User: The target is single-stranded DNA-binding protein from Actinomycetaceae.

Target sequence: MSANMTVTLRGRIGTDVKEIRTATGRTTTRFRLATPRWRINDRGEFDEQEPQWYTIRAWDKLAHNMSTSFAKGHPIVLTGRPSVNAWKDAAGEVKSELVIVAHSAGHDLNYGWSHFDRPKESRPEGEAERDDGGTGNLQIRTSRDDGGDAVTADAPAPQMVTAAV

Starting nanobody sequence: QVQLVETGGGLVQAGGSLRLSCVASGGFSSIILVGWFRQAPGKERDFVAGINLDDDQLYYQDSVKGRFTISRDNAKNTVYLQMNSLKPEDTAVYYCKALVPVPGDYDKRPDVWGRGTLVTVSS

Model: Every structure and outcome here is a computed prediction, not a measurement.

User: With the starting nanobody as the reference, what does the replacement G35Q do in the first trial?

Model: It causes a large predicted loss. Binder G35, in CDR1, only grazes target F46, and with glutamine there the nanobody cannot be placed reliably. A long side chain may not fit where glycine has none.

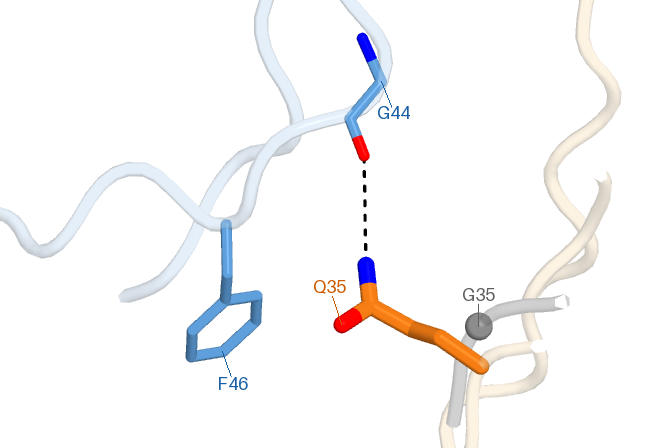
G35Q near target G44 and F46, with the old side chain gray, the new one orange and target residues blue. Throughout, dashed lines are the polar contacts of just the one model drawn; the description keeps to bonds found in a majority of the models.

User: What about N52K with Y106F?

Model: Predicted binding is weaker. In CDR2, K52 keeps the hydrogen bond to the backbone of target W38, but binder D55 loses its salt bridge with target R39. In CDR3, F106 still lies against target R12, P75 and Y111, while the tyrosine's contact with target P36 disappears. Either replacement could be responsible, and neither is kept.

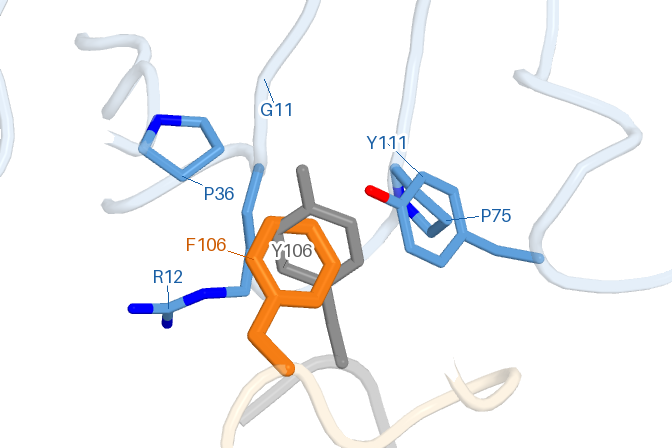
Y106F among target G11, R12, P36, P75 and Y111.

User: How do P103Y and G104K fare together?

Model: Predicted binding is about the same, so the reference stays. In CDR3, the larger Y103 rests against target Y111 and G112, where proline only brushes Y111. However, K104 gives up glycine's backbone hydrogen bond with that same tyrosine. The added packing and the lost bond may cancel out.

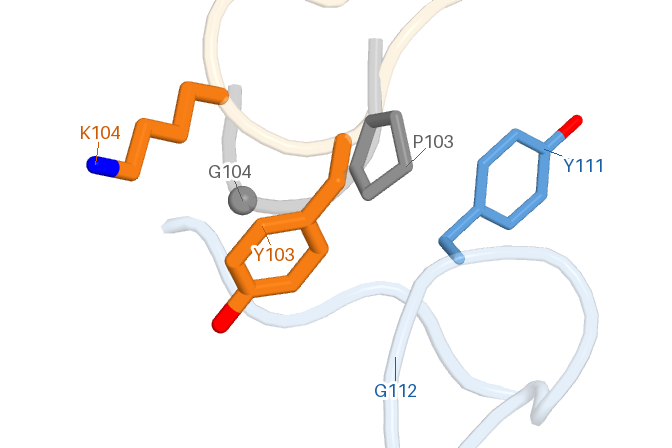
P103Y and G104K beside target Y111 and G112.

User: And S29V with D111S?

Model: This is a predicted gain, and the pair enters the reference. In CDR1, V29 loses serine's hydrogen bond to target N110, but binder S30 gains one to target R10, and binder G104 switches its backbone bond from target Y111 to N110. Binder position 111, in CDR3, only skims target F46 before and after. The loops may settle more favorably, though neither replacement can be credited alone.

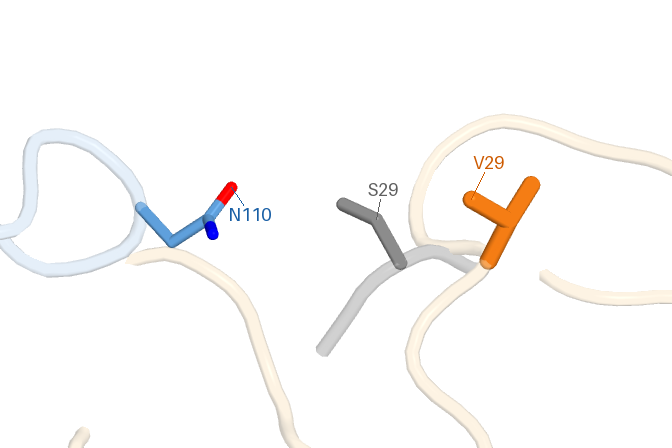
S29V next to target N110.

User: What happens with L33T and D107Y?

Model: Predicted binding is much weaker, and no dependable pose emerges. In the reference, L33 of CDR1 nestles among target W38, I40 and F46, while D107 of CDR3 forms a salt bridge with target R12. Threonine offers less hydrophobic surface and tyrosine lacks the negative charge, so either could undermine the interface.

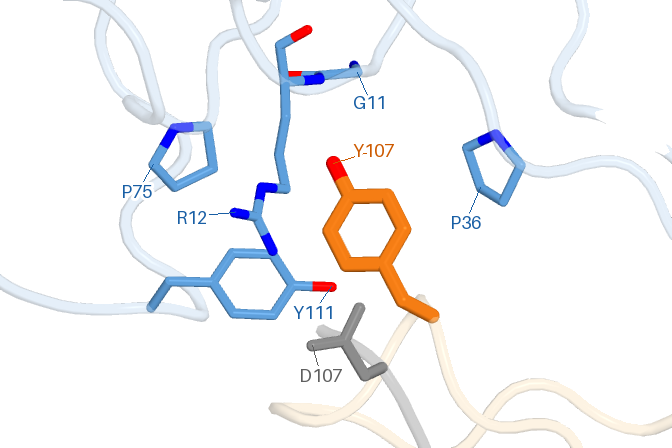
D107Y with target G11, R12, P36, P75 and Y111.

User: What does the trial of F28T with D107E show?

Model: It shows a predicted loss. Binder F28, in CDR1, leans on target N110, which the smaller threonine hardly reaches. Binder E107 preserves the salt bridge with target R12. Elsewhere, binder G104 loses its backbone bond to target N110, and binder P101 regains packing against target Y111. The two replacements' effects cannot be separated.

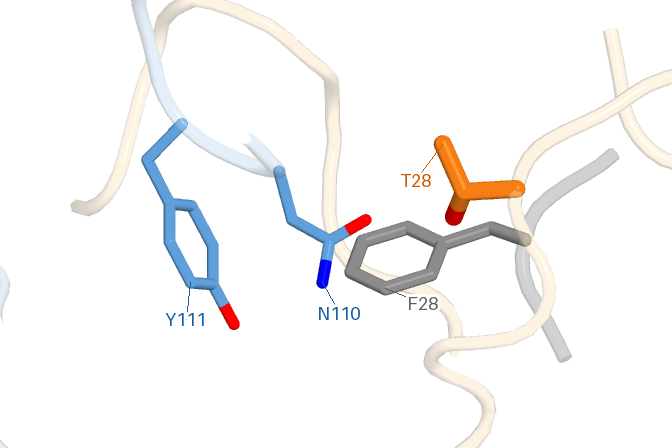
F28T near target N110 and Y111.

User: How does V34I do?

Model: Predicted binding weakens. Binder V34, in CDR1, has only glancing contact with target I40 and F46, and isoleucine retains just the first of these. Binder P101 also picks up packing on target Y111. These small shifts do not explain the loss.

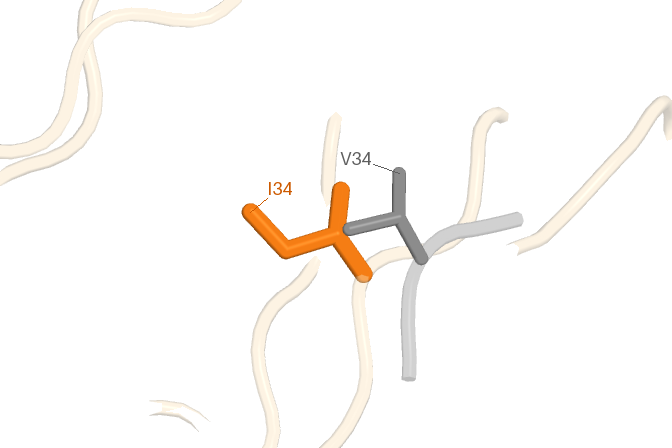
V34I, with no target residue close enough to be drawn.

User: What about F28Q?

Model: Predicted binding is essentially unchanged, and the reference keeps F28. Glutamine makes only faint contact with target N110, and binder S30 loses its hydrogen bond to target R10. The aromatic ring's packing thus seems dispensable. That casts some suspicion on D107E in the earlier pair, although threonine and glutamine need not behave alike.

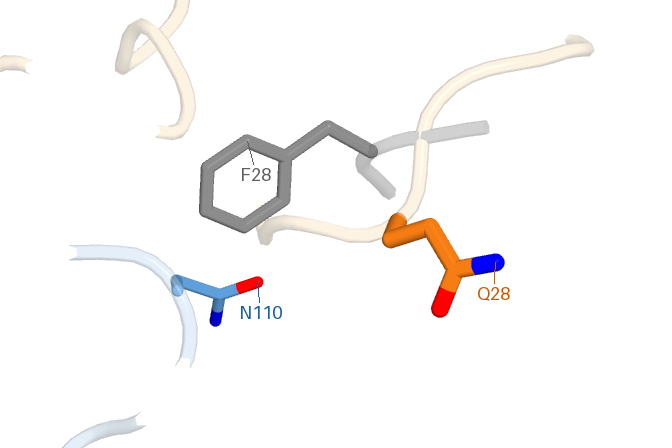
F28Q near target N110, with the old binder laid onto the new pose.

User: What does G35S do?

Model: Predicted binding is stronger, and S35 joins the reference. Where glycine only grazes target F46, serine packs against the ring and hydrogen-bonds to the backbone of target G44. Binder F47 also gains contact with target R43, while binder S30 loses its bond to target R10 and binder Y59 its packing on target R39. Serine seems small enough to fit where glutamine may not, with a hydroxyl that can reach the backbone.

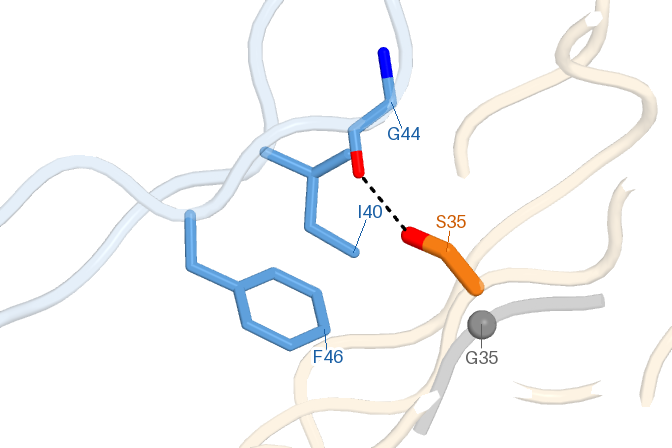
G35S beside target I40, G44 and F46.

User: And Y59V?

Model: The result is a predicted loss. Binder Y59, in CDR2, both packs against target I40 and hydrogen-bonds to its backbone, whereas valine can only pack. Binder Q57 takes up a bond to that backbone, and binder L33 and F47 add contacts, but binder I32 slips off target W38 and binder V29 off target N110 and Y111. The rearrangement apparently does not make up for tyrosine's reach and hydroxyl.

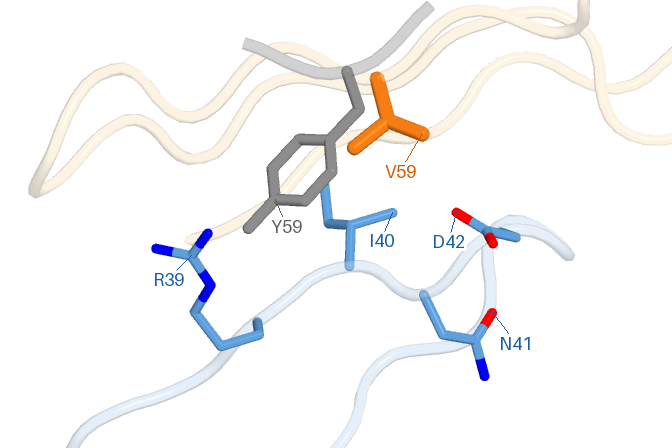
Y59V alongside target R39, I40, N41 and D42.

User: How does S35I with S111I compare with the reference?

Model: Predicted binding is far weaker. Binder I35 contacts target I40, G44 and F46, and binder I111 presses on target F46, which S111 only skims. Despite this extra packing, the hydrogen bond from position 35 to target G44 is gone. Losing it, or crowding target F46 with two branched side chains, could account for the result.

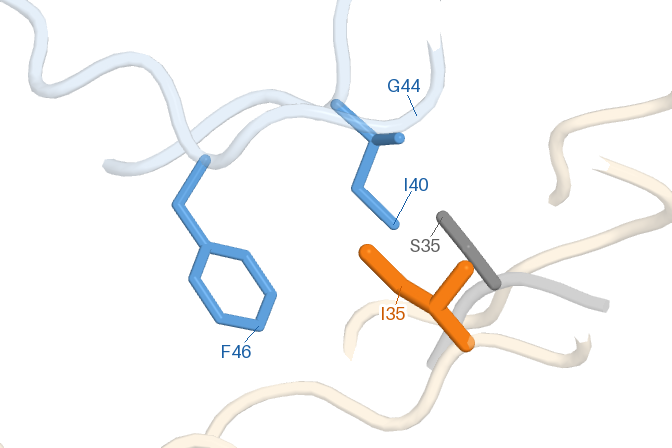
S35I with target I40, G44 and F46.

User: What comes of D105I with D107Y?

Model: A large predicted loss follows. In CDR3, I105 drops aspartate's faint contact with target Y111, and Y107 trades the salt bridge with target R12 for packing on V161, near the target's C terminus. Both trials containing D107Y fare badly, which suggests that the charge pair matters, though neither tests that replacement alone.

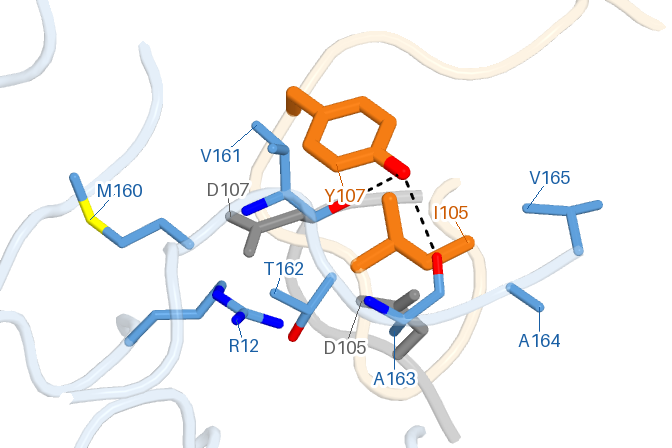
D107Y and D105I with target R12 and M160 through V165, the old binder laid onto the new pose.

User: What about A98F and R109I?

Model: Predicted binding drops sharply, and the complex has no reliable arrangement. In the reference CDR3, A98 scarcely meets target F46, while R109 lies against target W38. Phenylalanine may be too bulky for alanine's place, or isoleucine too short to cover the tryptophan as arginine does.

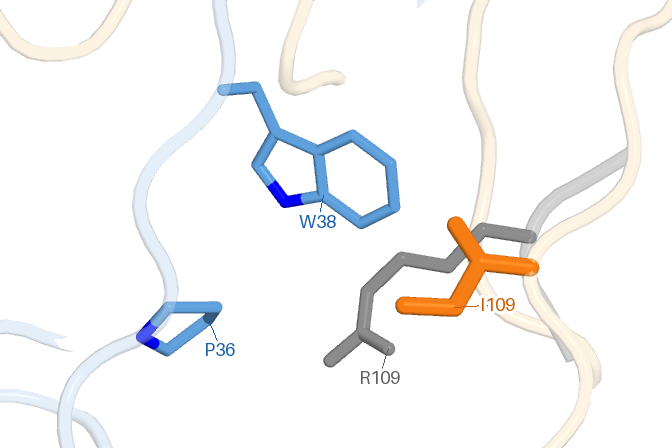
R109I near target P36 and W38.

User: What does S30R do?

Model: It makes no appreciable difference to predicted binding, so the reference keeps S30. This CDR1 serine has no lasting target contact, while arginine brings its positive charge close to target R10. Any repulsion appears to be mild or offset.

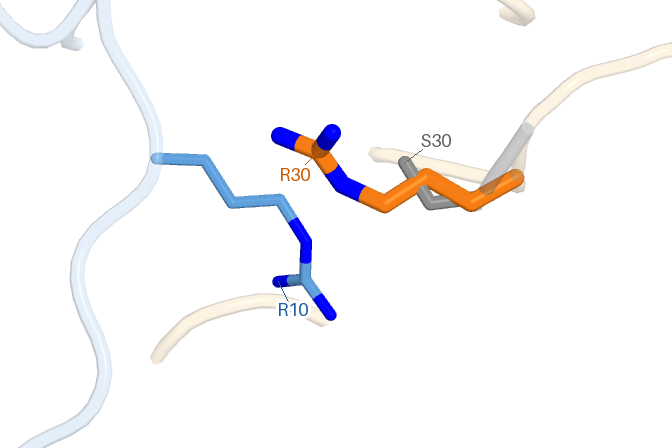
S30R next to target R10.

User: And L99V?

Model: That brings a large predicted loss. Binder L99, in CDR3, sits against both target W38 and F46, and the valine variant finds no trustworthy pose. Valine is also hydrophobic but one carbon smaller, so spanning the two aromatic rings probably takes leucine's length and shape.

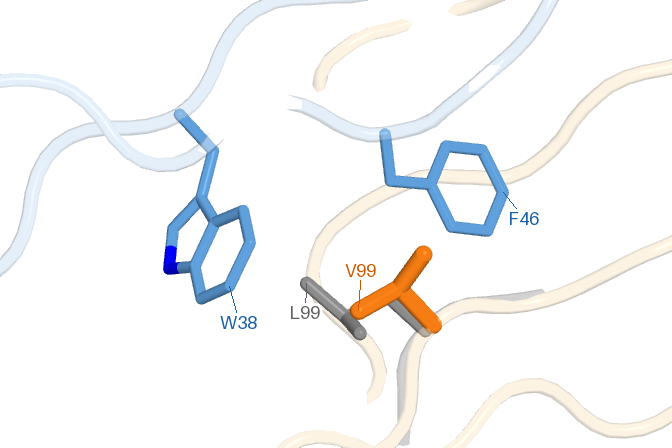
L99V with target W38 and F46, the variant laid onto the earlier design's pose.

User: How does the trial of S35L with P101F turn out?

Model: Predicted binding is much weaker, again without a dependable pose. Leucine cannot make the side-chain hydrogen bond that binder S35 gives target G44, and phenylalanine adds bulk where P101, in CDR3, only brushes target Y111. Either may contribute, but every variant with glutamine, isoleucine or leucine at binder position 35 fares badly, consistent with a tight space.

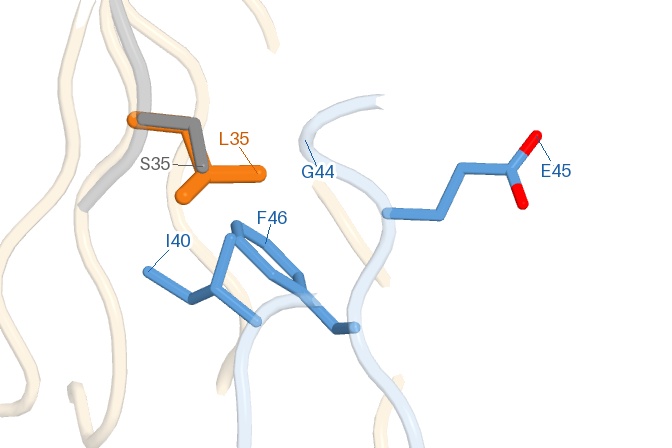
S35L with target I40, G44, E45 and F46, the variant laid onto the earlier design's pose.

User: What happens with Y59G and K97M?

Model: The predicted loss is large, and the nanobody adopts a different pose. Binder G59 lacks tyrosine's hydrogen bond and packing at target I40, making only light contact with target I40, G44 and F46. In CDR3, K97 rests on target F46, whereas methionine finds no consistent partner. Removing both supports may let the binder shift.

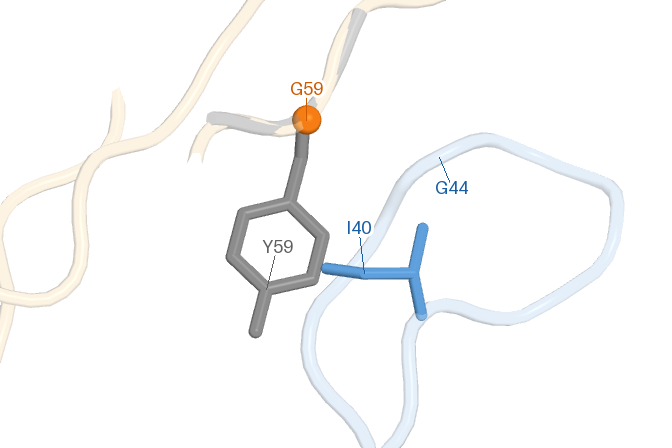
Y59G near target I40 and G44, with the old binder laid onto the new pose.

User: What about S30R together with P101A?

Model: Predicted binding is stronger, and this design becomes the reference. Binder R30 now packs against target R10 despite their like charges, while A101, like proline, hardly touches target Y111. Binder S111 gains packing on target F46, and binder V29 loses it on target Y111. Since S30R alone is neutral, P101A appears to matter, by itself or with the arginine. Alanine may free CDR3 to settle differently, but its own contacts do not explain the gain.

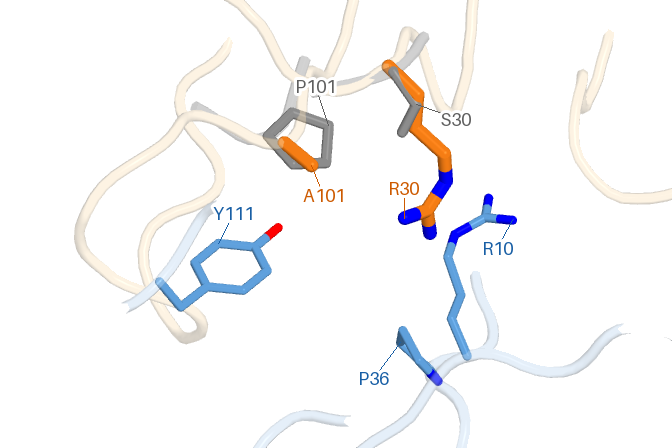
S30R and P101A with target R10, P36 and Y111.

User: Which design is best overall?

Model: It is the current reference, which carries S29V, S30R, G35S, P101A and D111S. Its predicted binding is much stronger than the starting nanobody's, and its interface is modelled with confidence.

Final sequence: QVQLVETGGGLVQAGGSLRLSCVASGGFVRIILVSWFRQAPGKERDFVAGINLDDDQLYYQDSVKGRFTISRDNAKNTVYLQMNSLKPEDTAVYYCKALVAVPGDYDKRPSVWGRGTLVTVSS

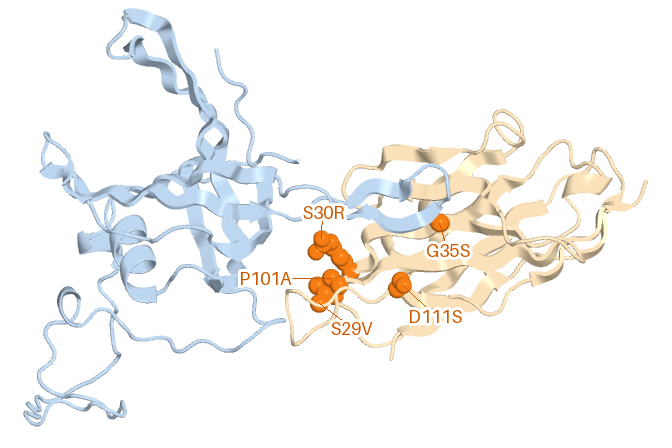
The whole final complex, with the target pale blue, the binder pale orange and side chains that differ from the start as orange spheres.

User: What does this target want from a binder?

Model: The predictions favor close hydrophobic cover of target W38, I40 and F46. Binder I32, L33 and L99 provide it, helped by framework F47 and the long side chains of K97 and R109. Around that patch, they favor hydrogen bonds to the target backbone: from a small serine at binder position 35 to G44, from tyrosine at 59 to I40, and from asparagine at 52 to W38.

At a second patch, the favored design keeps binder Y106 against target R12, P75 and Y111, a negative D107 paired with target R12, and G104 bonded backbone to backbone with target N110. The predictions also favor V29 with S111 and R30 with A101 in the binder, although these gains appear only as pairs.

They argue against shortening binder L99 or Y59, enlarging V34 and putting large side chains at 35. Less directly, they warn against removing the charge at 107. Added hydrophobic contact alone does not ensure a predicted gain, and side-chain fit seems to count for more.